The binder covers a largely helical surface of an Abi family protein from Corynebacterium, where nonpolar and aromatic side chains lie among charged ones. All structures and effects here are computational, judged from a predicted interface rather than from an assay.

Target sequence: MVGMASRDDLERWFSPQRMSTYVHHHDPEALYLWNTHLTKAFLEDIQHIEVLLRNCVDAAVSPRYGHQWYDSPHIPLSGVARRSVDKAKHRASRHQKRIPLPGQVIAELSFDFWTYLFIDRYRSTLWPLIQNRLHTTRLTATSGEAPRISPSLEEFRSEVDVVYRLRNRCAHHEPIVKPQQTEEDAYLDRCETAISNVSRWIDPAASQWIRQHSRVPDLRLTRP

Starting binder, an 85-residue minibinder: GLADRVANLDYDSFRRLARRVPSVTSDEALEELASRLMQAYENYRRALDDGDDPDDSLTSFELAIEFILSMFGFDIDFDDAIDFM

The predicted pose of the binder on its target:
């Protein structure tokens, strides 16, 4: 009894609405805590994706458009994307430097900015440069290496969309448990696949490193 | 401002926007797109409730709308899309 929270305690602390996902499980406290740990584990993996994606895009685009590519008149940034860059520049120059360094601007751009570059608007200006740096997710080990096939824009953004939606769900404390365990397993498999695909396209070695250090597989085995 | 323009959006707002998308030719596709747009709005409202910076939260919402519309083949600035809501 001591050290266990009752259903009434959990509903009082976290509201009946939030707890409605968990309270019909045979151990609501364990499921609530498991969801909490699993979402944090996913956020660790996604943090690595953000850094990989940002560095990949910057490195891909800079040779063609310069280190201040975000200012290039040849990249048709949308109104909101332009405003995002302007805010990043303002933040980078907070100590009243007249012109912030490109690396400072890049560091101030949010994950949202980097994930939302994969739209048709940038298909001819950014995507070919980014695609050229990507690896295939499927490596065929044969006597001769099969041709590497980089993903299409549609394939890449589909996986990025899964990662970004997962990130939002985890960051805003939405449960990732599902009513049916088979549905939940399929969802979690899809999330792990998306993380793997995005990272493998960017850098297979980094992807392996992320998988090796991810807490997600072990936490999934402890589902109450 | 723009925050005021989005303050009263609801599911019907996003259905109106979804109807403007040429690739949306069935009721199922309409509800799929409207649902995705509404989810982005719910994320925005939740970010505000969590105390996130309102301007950054709005920017994320605008970018999400452009991204979702592009997934459905509709390349439009948020500044133009809002007129359909």
């Amino acid at each position: 009894m001591v050290g266990m929270a009752s259903r009434d305690d959990l509903e009082r602390w976290f509201s009946p609405q939030r707890m409605s996902t968990y309270v019909h499980h045979h151990d609501p406290e364990a499921l609530y805590l498991w969801n909490t740990h699993l979402t944090k584990a996913f956020l660790e993996d996604i943090q690595h994706i953000e850094v990989l994606l940002r560095n990949c895009v910057d490195a891909a685009v800079s040779p063609r458009y310069g280190h201040q590519w975000y200012d290039s008149p040849h990249i048709p940034l949308s109104g909101v994307a332009r405003r995002s860059v302007d805010k990043a520049k303002h933040r980078a120059s907070r100590h009243q430097k007249r012109i912030p360094l490109p690396g400072q601007v890049i560091a101030e751009l949010s994950f949202d900015f980097w994930t939302y570059l994969f739209i048709d608007r940038y298909r001819s200006t950014l995507w070919p440069l980014i695609q050229n740096r990507l690896h295939t997710t499927r490596l065929t080990a044969t006597s001769g290496e099969a041709p590497r096939i980089s993903p299409s824009l549609e394939e890449f953004r589909s996986e990025v969309d899964v990662v970004y939606r997962l990130r939002n769900r985890c960051a805003h404390h939405e449960p990732i448990v599902k009513p049916q365990q088979t549905e939940e397993d399929a969802y979690l498999d899809r999330c792990e696949t998306a993380i793997s695909n995005v990272s493998r396209w960017i850098d297979p070695a980094a992807s392996q490193w992320i998988r090796q250090h991810s807490r997600v597989p072990d936490l999934r085995l402890t589902r109450p | 401002g723009l925050a005021d323009r989005v303050a009263n959006l609801d599911y019907d707002s996003f259905r109106r926007l979804a109807r403007r998308v040429p690739s949306v030719t069935s009721d199922e596709a309409l509800e799929e797109l409207a649902s995705r747009l509404m989810q982005a709005y719910e994320n925005y409202r939740r970010a505000l409730d969590d105390g996130d910076d309102p301007d950054d939260s709005l920017t994320s919402f605008e970018l999400a709308i452009e991204f979702i519309l592009s997934m459905f083949g509709f390349d439009i600035d948020f500044d133009d899309a809002i007129d359909f809501m």

The binder's fourth helix lies across the target's V80, Y116 and I119, while its third helix reaches R165, H172 and E174. Below, residues numbered 77 or lower belong to the binder, and higher ones to the target. Each trial modifies the reference, the best design so far, and is compared with it.

## Trial 1: positions 63 and 70

With L to Y at position 63 and S to R at position 70, predicted affinity stays about the same. Both sit in the fourth helix. Y63 keeps leucine's contacts with the target's V80, D112 and Y116 and adds a hydrogen bond to S84. R70 trades serine's hydrogen bonds to R157 and the D120 backbone for a salt bridge to D161, but brings positive charge near R157. Gains and losses may cancel, and the starting design remains the reference.

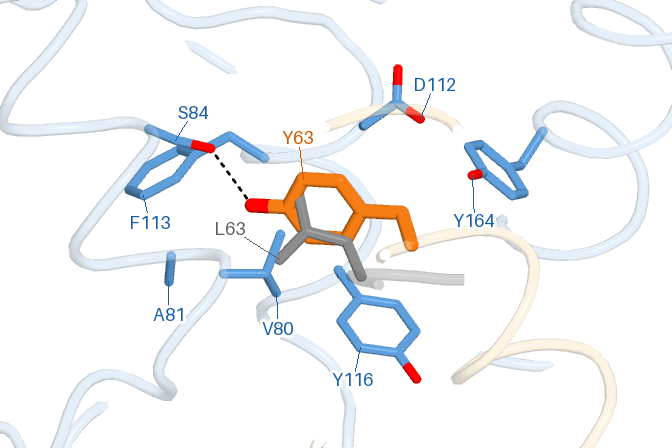
L to Y at position 63 near V80, S84 and Y116, with the old side chain gray, the new one orange and target residues blue. Throughout, dashed lines are the polar contacts of just the one model drawn; the discussion ignores those that don't recur across predictions.

## Trial 2: position 67

The variant with F to Y at position 67 is predicted to bind better than the reference. Phenylalanine, in the fourth helix, touches the target's Y116, I119, R157 and D161. Tyrosine leaves R157, reaches T115 and Y164, and hydrogen-bonds to D161. A ring with a polar tip plausibly suits this partly nonpolar, partly charged site. Y67 is carried forward.

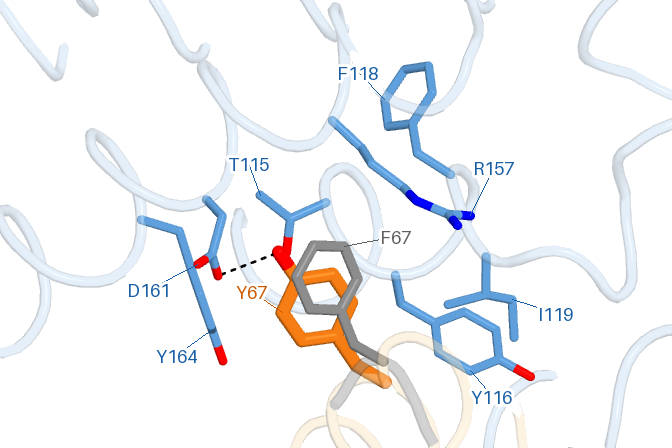
F to Y at position 67, with the target's T115, Y116, I119, D161 and Y164.

## Trial 3: position 70

In the computation, S to D at position 70 leaves binding essentially unchanged. Aspartate preserves serine's contact with I119 and hydrogen bond to the D120 backbone. Its new salt bridge to the target's R157 may be offset by repulsion from D120. Serine stays.

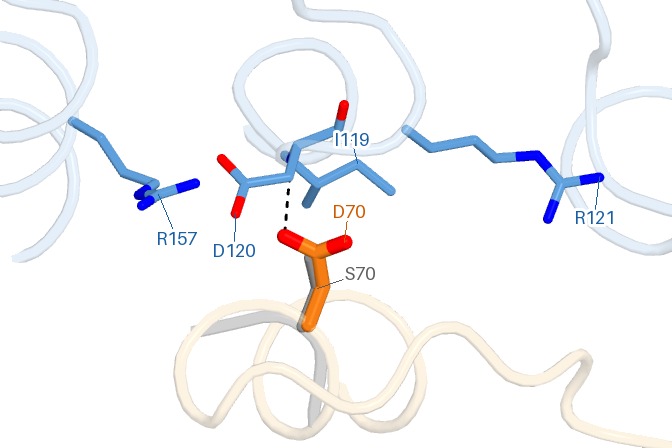
S to D at position 70, near the target's I119, D120 and R157.

## Trial 4: position 63

After L to M at position 63, affinity will probably stay put. Methionine loses A81 but still meets the target's V80, D112, F113 and Y116, so one flexible nonpolar chain seems able to stand in for leucine. The reference is unchanged.

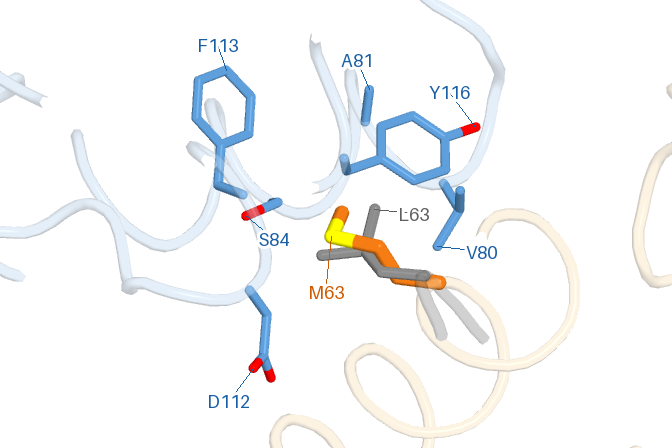
L to M at position 63, among the target's V80, D112, F113 and Y116.

## Trial 5: positions 62 and 66

Modelled binding with E to Q at position 62 and E to I at position 66 trails the reference by far. On the fourth helix, Q62 reduces a salt bridge with the target's R83 to a hydrogen bond. I66 touches V80 and Y116 but cannot make glutamate's hydrogen bonds to S78 and Y116. Either loss could matter, and both replacements are dropped.

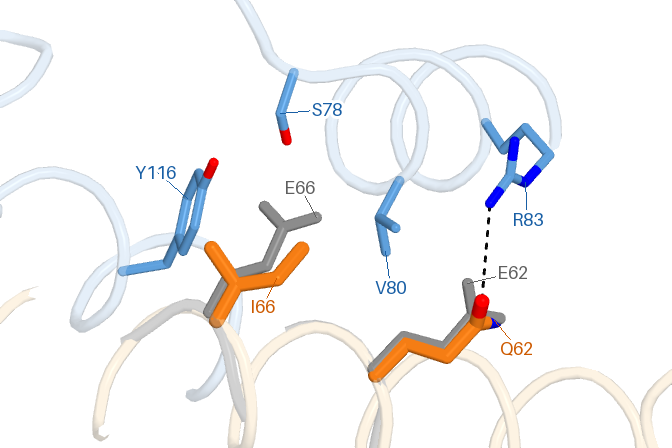
E to Q at position 62 and E to I at position 66, with the target's S78, V80, R83 and Y116.

## Trial 6: positions 62 and 71

Together, E to A at position 62 and M to L at position 71 are predicted to make little difference. Alanine still touches V80 but gives up the R83 salt bridge. At the far end of the helix, leucine only grazes R157 and D161, where methionine rested against D161. Neither is kept. The R83 bridge appears dispensable, which points to position 66 in the previous trial.

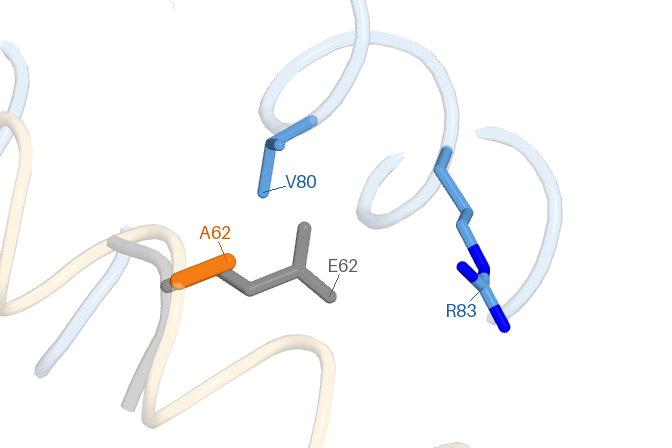
E to A at position 62, beside the target's V80 and R83.

## Trial 7: positions 63 and 66

Given L to Q at position 63 and E to L at position 66, expected affinity falls sharply. Glutamine hydrogen-bonds to the target's S84 but loses A81, D112 and F113. L66 retains V80 without bonding to S78 or Y116. A polar group now occupies a largely nonpolar site and vice versa, so either could be responsible. Both are discarded.

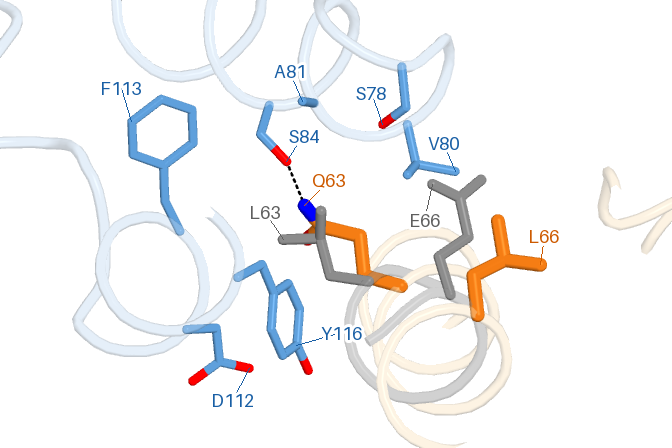
L to Q at position 63 and E to L at position 66, with the target's S78, V80, S84, F113 and Y116.

## Trial 8: positions 67 and 75

The variant with Y to H at position 67 and D to I at position 75 trails the reference in predicted binding. Of tyrosine's broad footprint, the smaller histidine keeps only I119. In the following loop, I75 removes a negative charge near the target's D120 and lies against D120 and R121. The lost contacts at position 67 are the likelier cause, though this is not isolated. Neither replacement stays.

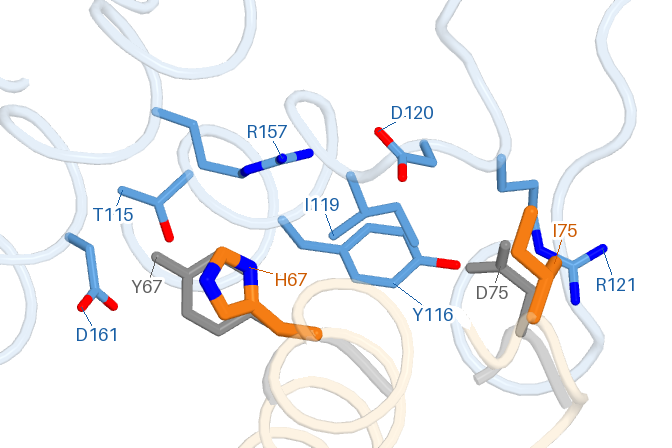
Y to H at position 67 and D to I at position 75, with the target's Y116, I119, D120, R121 and D161.

## Trial 9: positions 43 and 70

Combining N to T at position 43 with S to F at position 70 is predicted to weaken binding greatly. In the third helix, threonine all but loses asparagine's contact with the target's H172. F70 meets I119, D120 and R157 but forfeits the backbone hydrogen bond. Arginine also lacked that bond without evident harm, so a rigid nonpolar ring between charges, or the change at 43, may be the trouble. The pair is dropped.

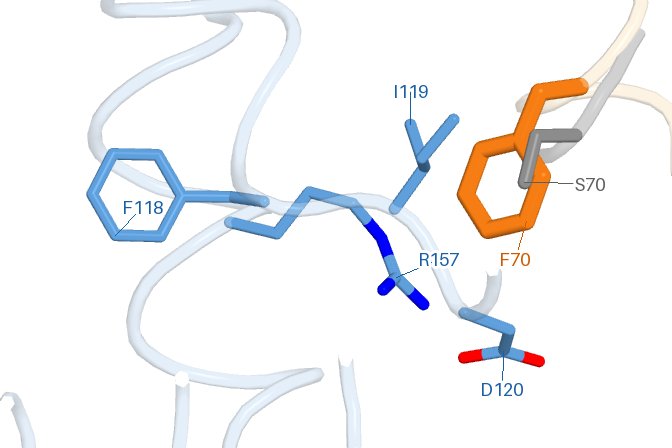
S to F at position 70, near the target's I119, D120 and R157.

## Trial 10: position 66

With E to F at position 66, affinity will probably decrease steeply. The ring touches the target's S78, Y116, I119 and R121, yet glutamate's hydrogen bonds to S78 and Y116 are gone. Broader contact apparently cannot make up for these polar interactions. Glutamate stays.

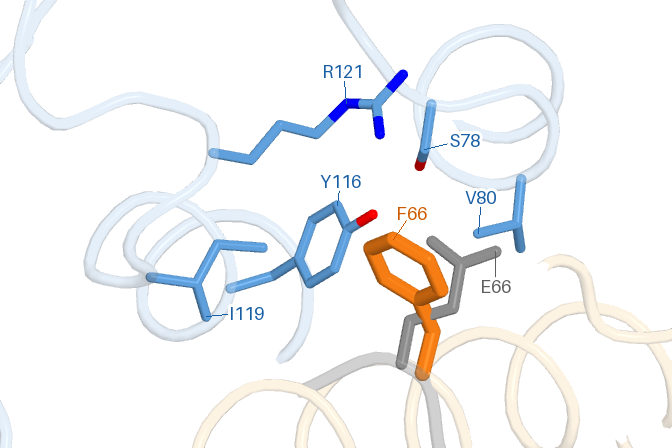
E to F at position 66, among the target's S78, Y116, I119 and R121.

## Trial 11: position 66

Computed binding with E to M at position 66 falls short of the reference. Methionine lies against the target's V80 and Y116 without the hydrogen bonds. Its flexibility may make it less costly than phenylalanine, but every nonpolar residue tried here accompanies a predicted loss. E66 is retained.

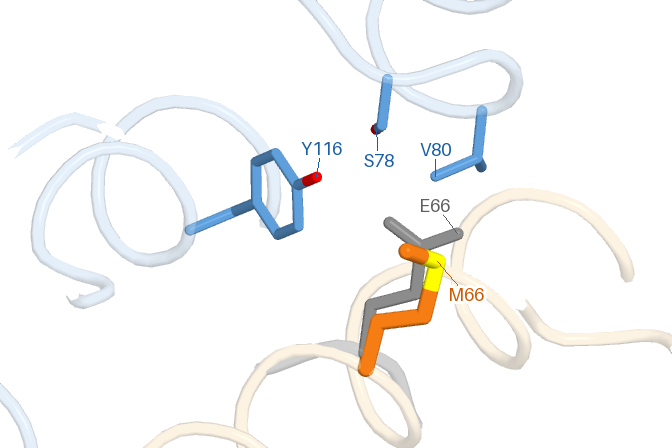
E to M at position 66, with the target's S78, V80 and Y116.

## Trial 12: position 67

The replacement Y to M at position 67 is predicted to leave binding much as it is. Methionine loses D161 but keeps the target's T115, Y116, I119 and Y164. This suggests that tyrosine's value lies less in its hydrogen bond than in reaching T115 and Y164, which neither phenylalanine nor histidine does. Y67 remains.

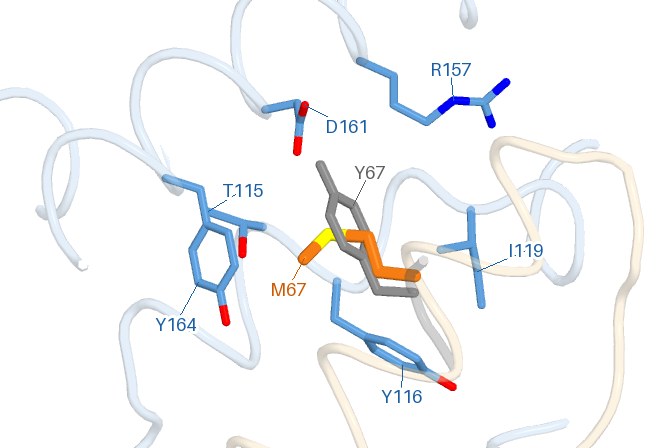
Y to M at position 67, with the target's T115, Y116, I119, D161 and Y164.

## Trial 13: positions 46 and 64

After R to K at position 46 and A to F at position 64, predicted affinity drops markedly. Arginine, in the third helix, touches the target's H172 and E174, whereas lysine finds no stable partner. F64 meets Y116, where alanine only brushed Y164. The binder's R36 also loses D161 and R165, so the added bulk may shift the third helix. The causes cannot be separated, and both replacements are rejected.

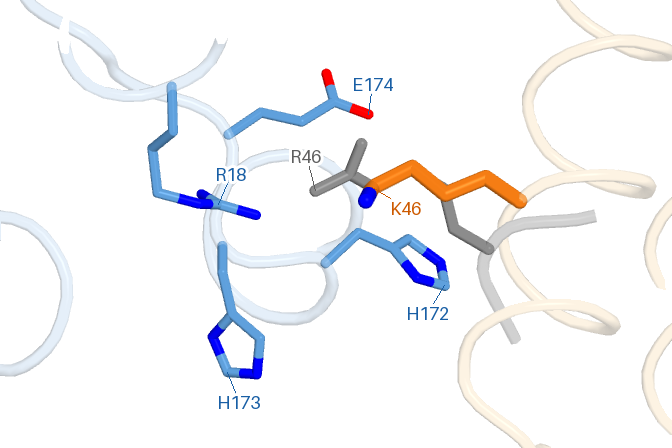
R to K at position 46, near the target's H172 and E174.

## Trial 14: position 46

Modelled binding by the variant with R to H at position 46 resembles that of the reference. Histidine gives up the target's E174 but keeps H172, suggesting that a flat side chain against H172 is enough and a full positive charge is unnecessary. R46 stays.

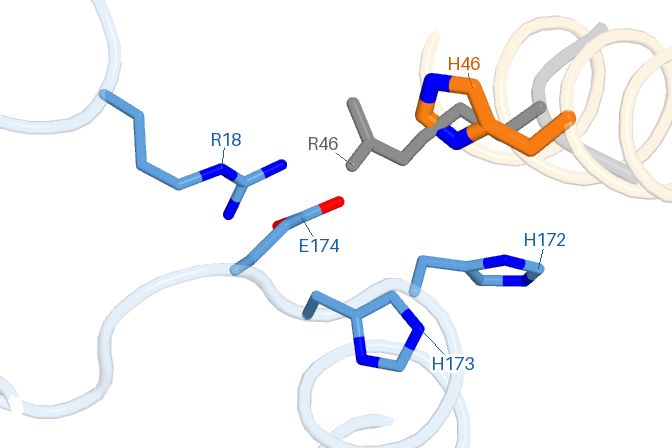
R to H at position 46, near the target's H172 and E174.

## Trial 15: position 77

In the computation, D to L at position 77 has little effect on binding. This loop residue loses its salt bridge to the target's R121, and leucine only skims S78 and R121. That bridge seems to contribute little, and the reference stands.

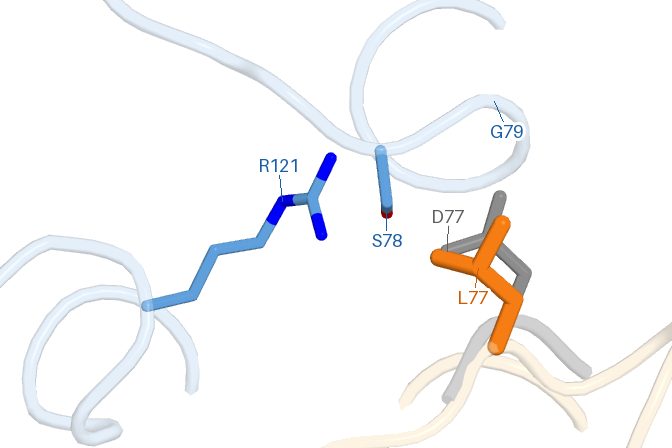
D to L at position 77, beside the target's S78, G79 and R121.

## Trial 16: position 43

Given N to D at position 43, affinity is expected to hold steady. Aspartate keeps the contact with the target's H172 and adds a hydrogen bond to it, but repulsion from E174 may cancel the benefit. Asparagine is retained.

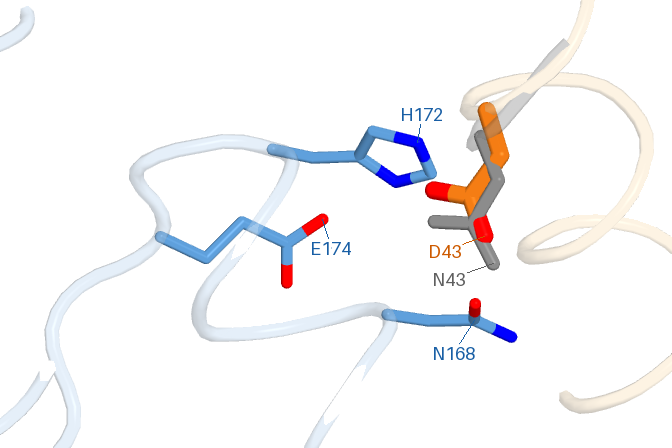
N to D at position 43, with the target's N168, H172 and E174.

## Trial 17: positions 59 and 77

The variant with T to I at position 59 and D to E at position 77 surpasses the reference in predicted binding. In the fourth helix, threonine touches the target's S84 and hydrogen-bonds to K87. Isoleucine exchanges that bond for wider contact with V80, R83 and S84. The longer E77 keeps the R121 salt bridge while reaching S78 and hydrogen-bonding to the G79 backbone. The binder's D53 and D56 also gain salt bridges to K87. Either replacement may help, and both are carried forward.

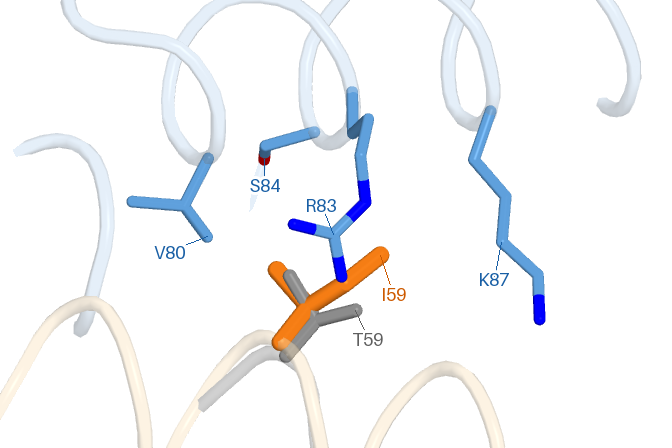
T to I at position 59, with the target's V80, R83, S84 and K87.

## Trial 18: positions 63 and 77

Together, L to R at position 63 and E to D at position 77 are predicted to weaken binding severely. Arginine hydrogen-bonds to the target's F113 backbone but loses D112 and places a charge among V80, A81, F113 and Y116. D77 keeps only the R121 bridge. Since earlier references carried D77, burying a charge seems the likelier cause, though it is not isolated. Neither is kept.

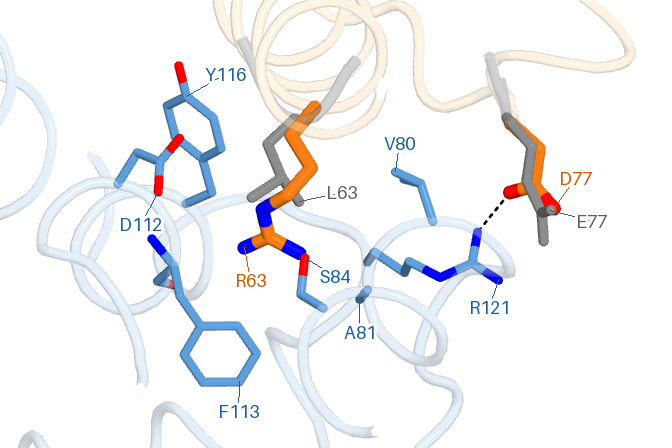
L to R at position 63 and E to D at position 77, with the target's V80, F113, Y116 and R121.

## What the target wants

The best design comes from trial 17 and carries I59, Y67 and E77. Its interface is confidently modelled, and it is predicted to bind better than the start.

Final binder: GLADRVANLDYDSFRRLARRVPSVTSDEALEELASRLMQAYENYRRALDDGDDPDDSLISFELAIEYILSMFGFDIEFDDAIDFM

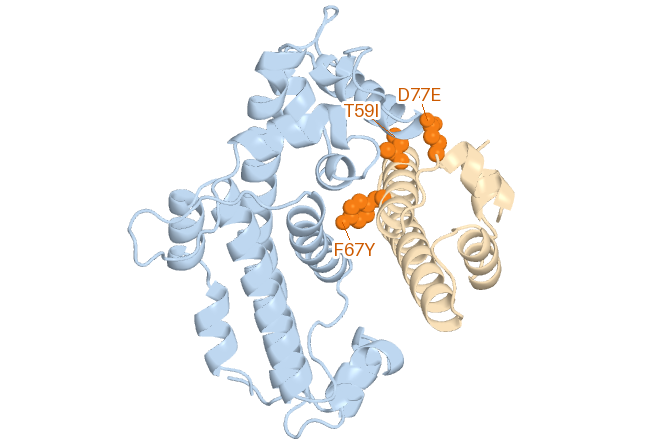
The final complex, with the target pale blue, the binder pale orange and side chains that differ from the start as orange spheres.

The predictions favor an interface carried by the binder's fourth helix. Position 66 calls for glutamate, hydrogen-bonded to the target's S78 and Y116. Position 67 suits a long side chain that reaches T115 and Y164, either tyrosine or methionine. Position 63 suits leucine or methionine against V80, F113 and Y116, and tyrosine appears tolerated. Isoleucine at 59 and glutamate at 77 are favored as a pair.

Around this core, position 70 accepts polar or charged residues, and positions 43 and 46 tolerate replacements that preserve contact with H172. The salt bridges to the target's R83 and R121 appear individually dispensable.

The clearest thing to avoid is a nonpolar residue at 66. Glutamine or arginine at 63, histidine at 67, phenylalanine at 64 or 70, threonine at 43 and lysine at 46 also warrant caution, although each accompanies a predicted loss only alongside a second replacement.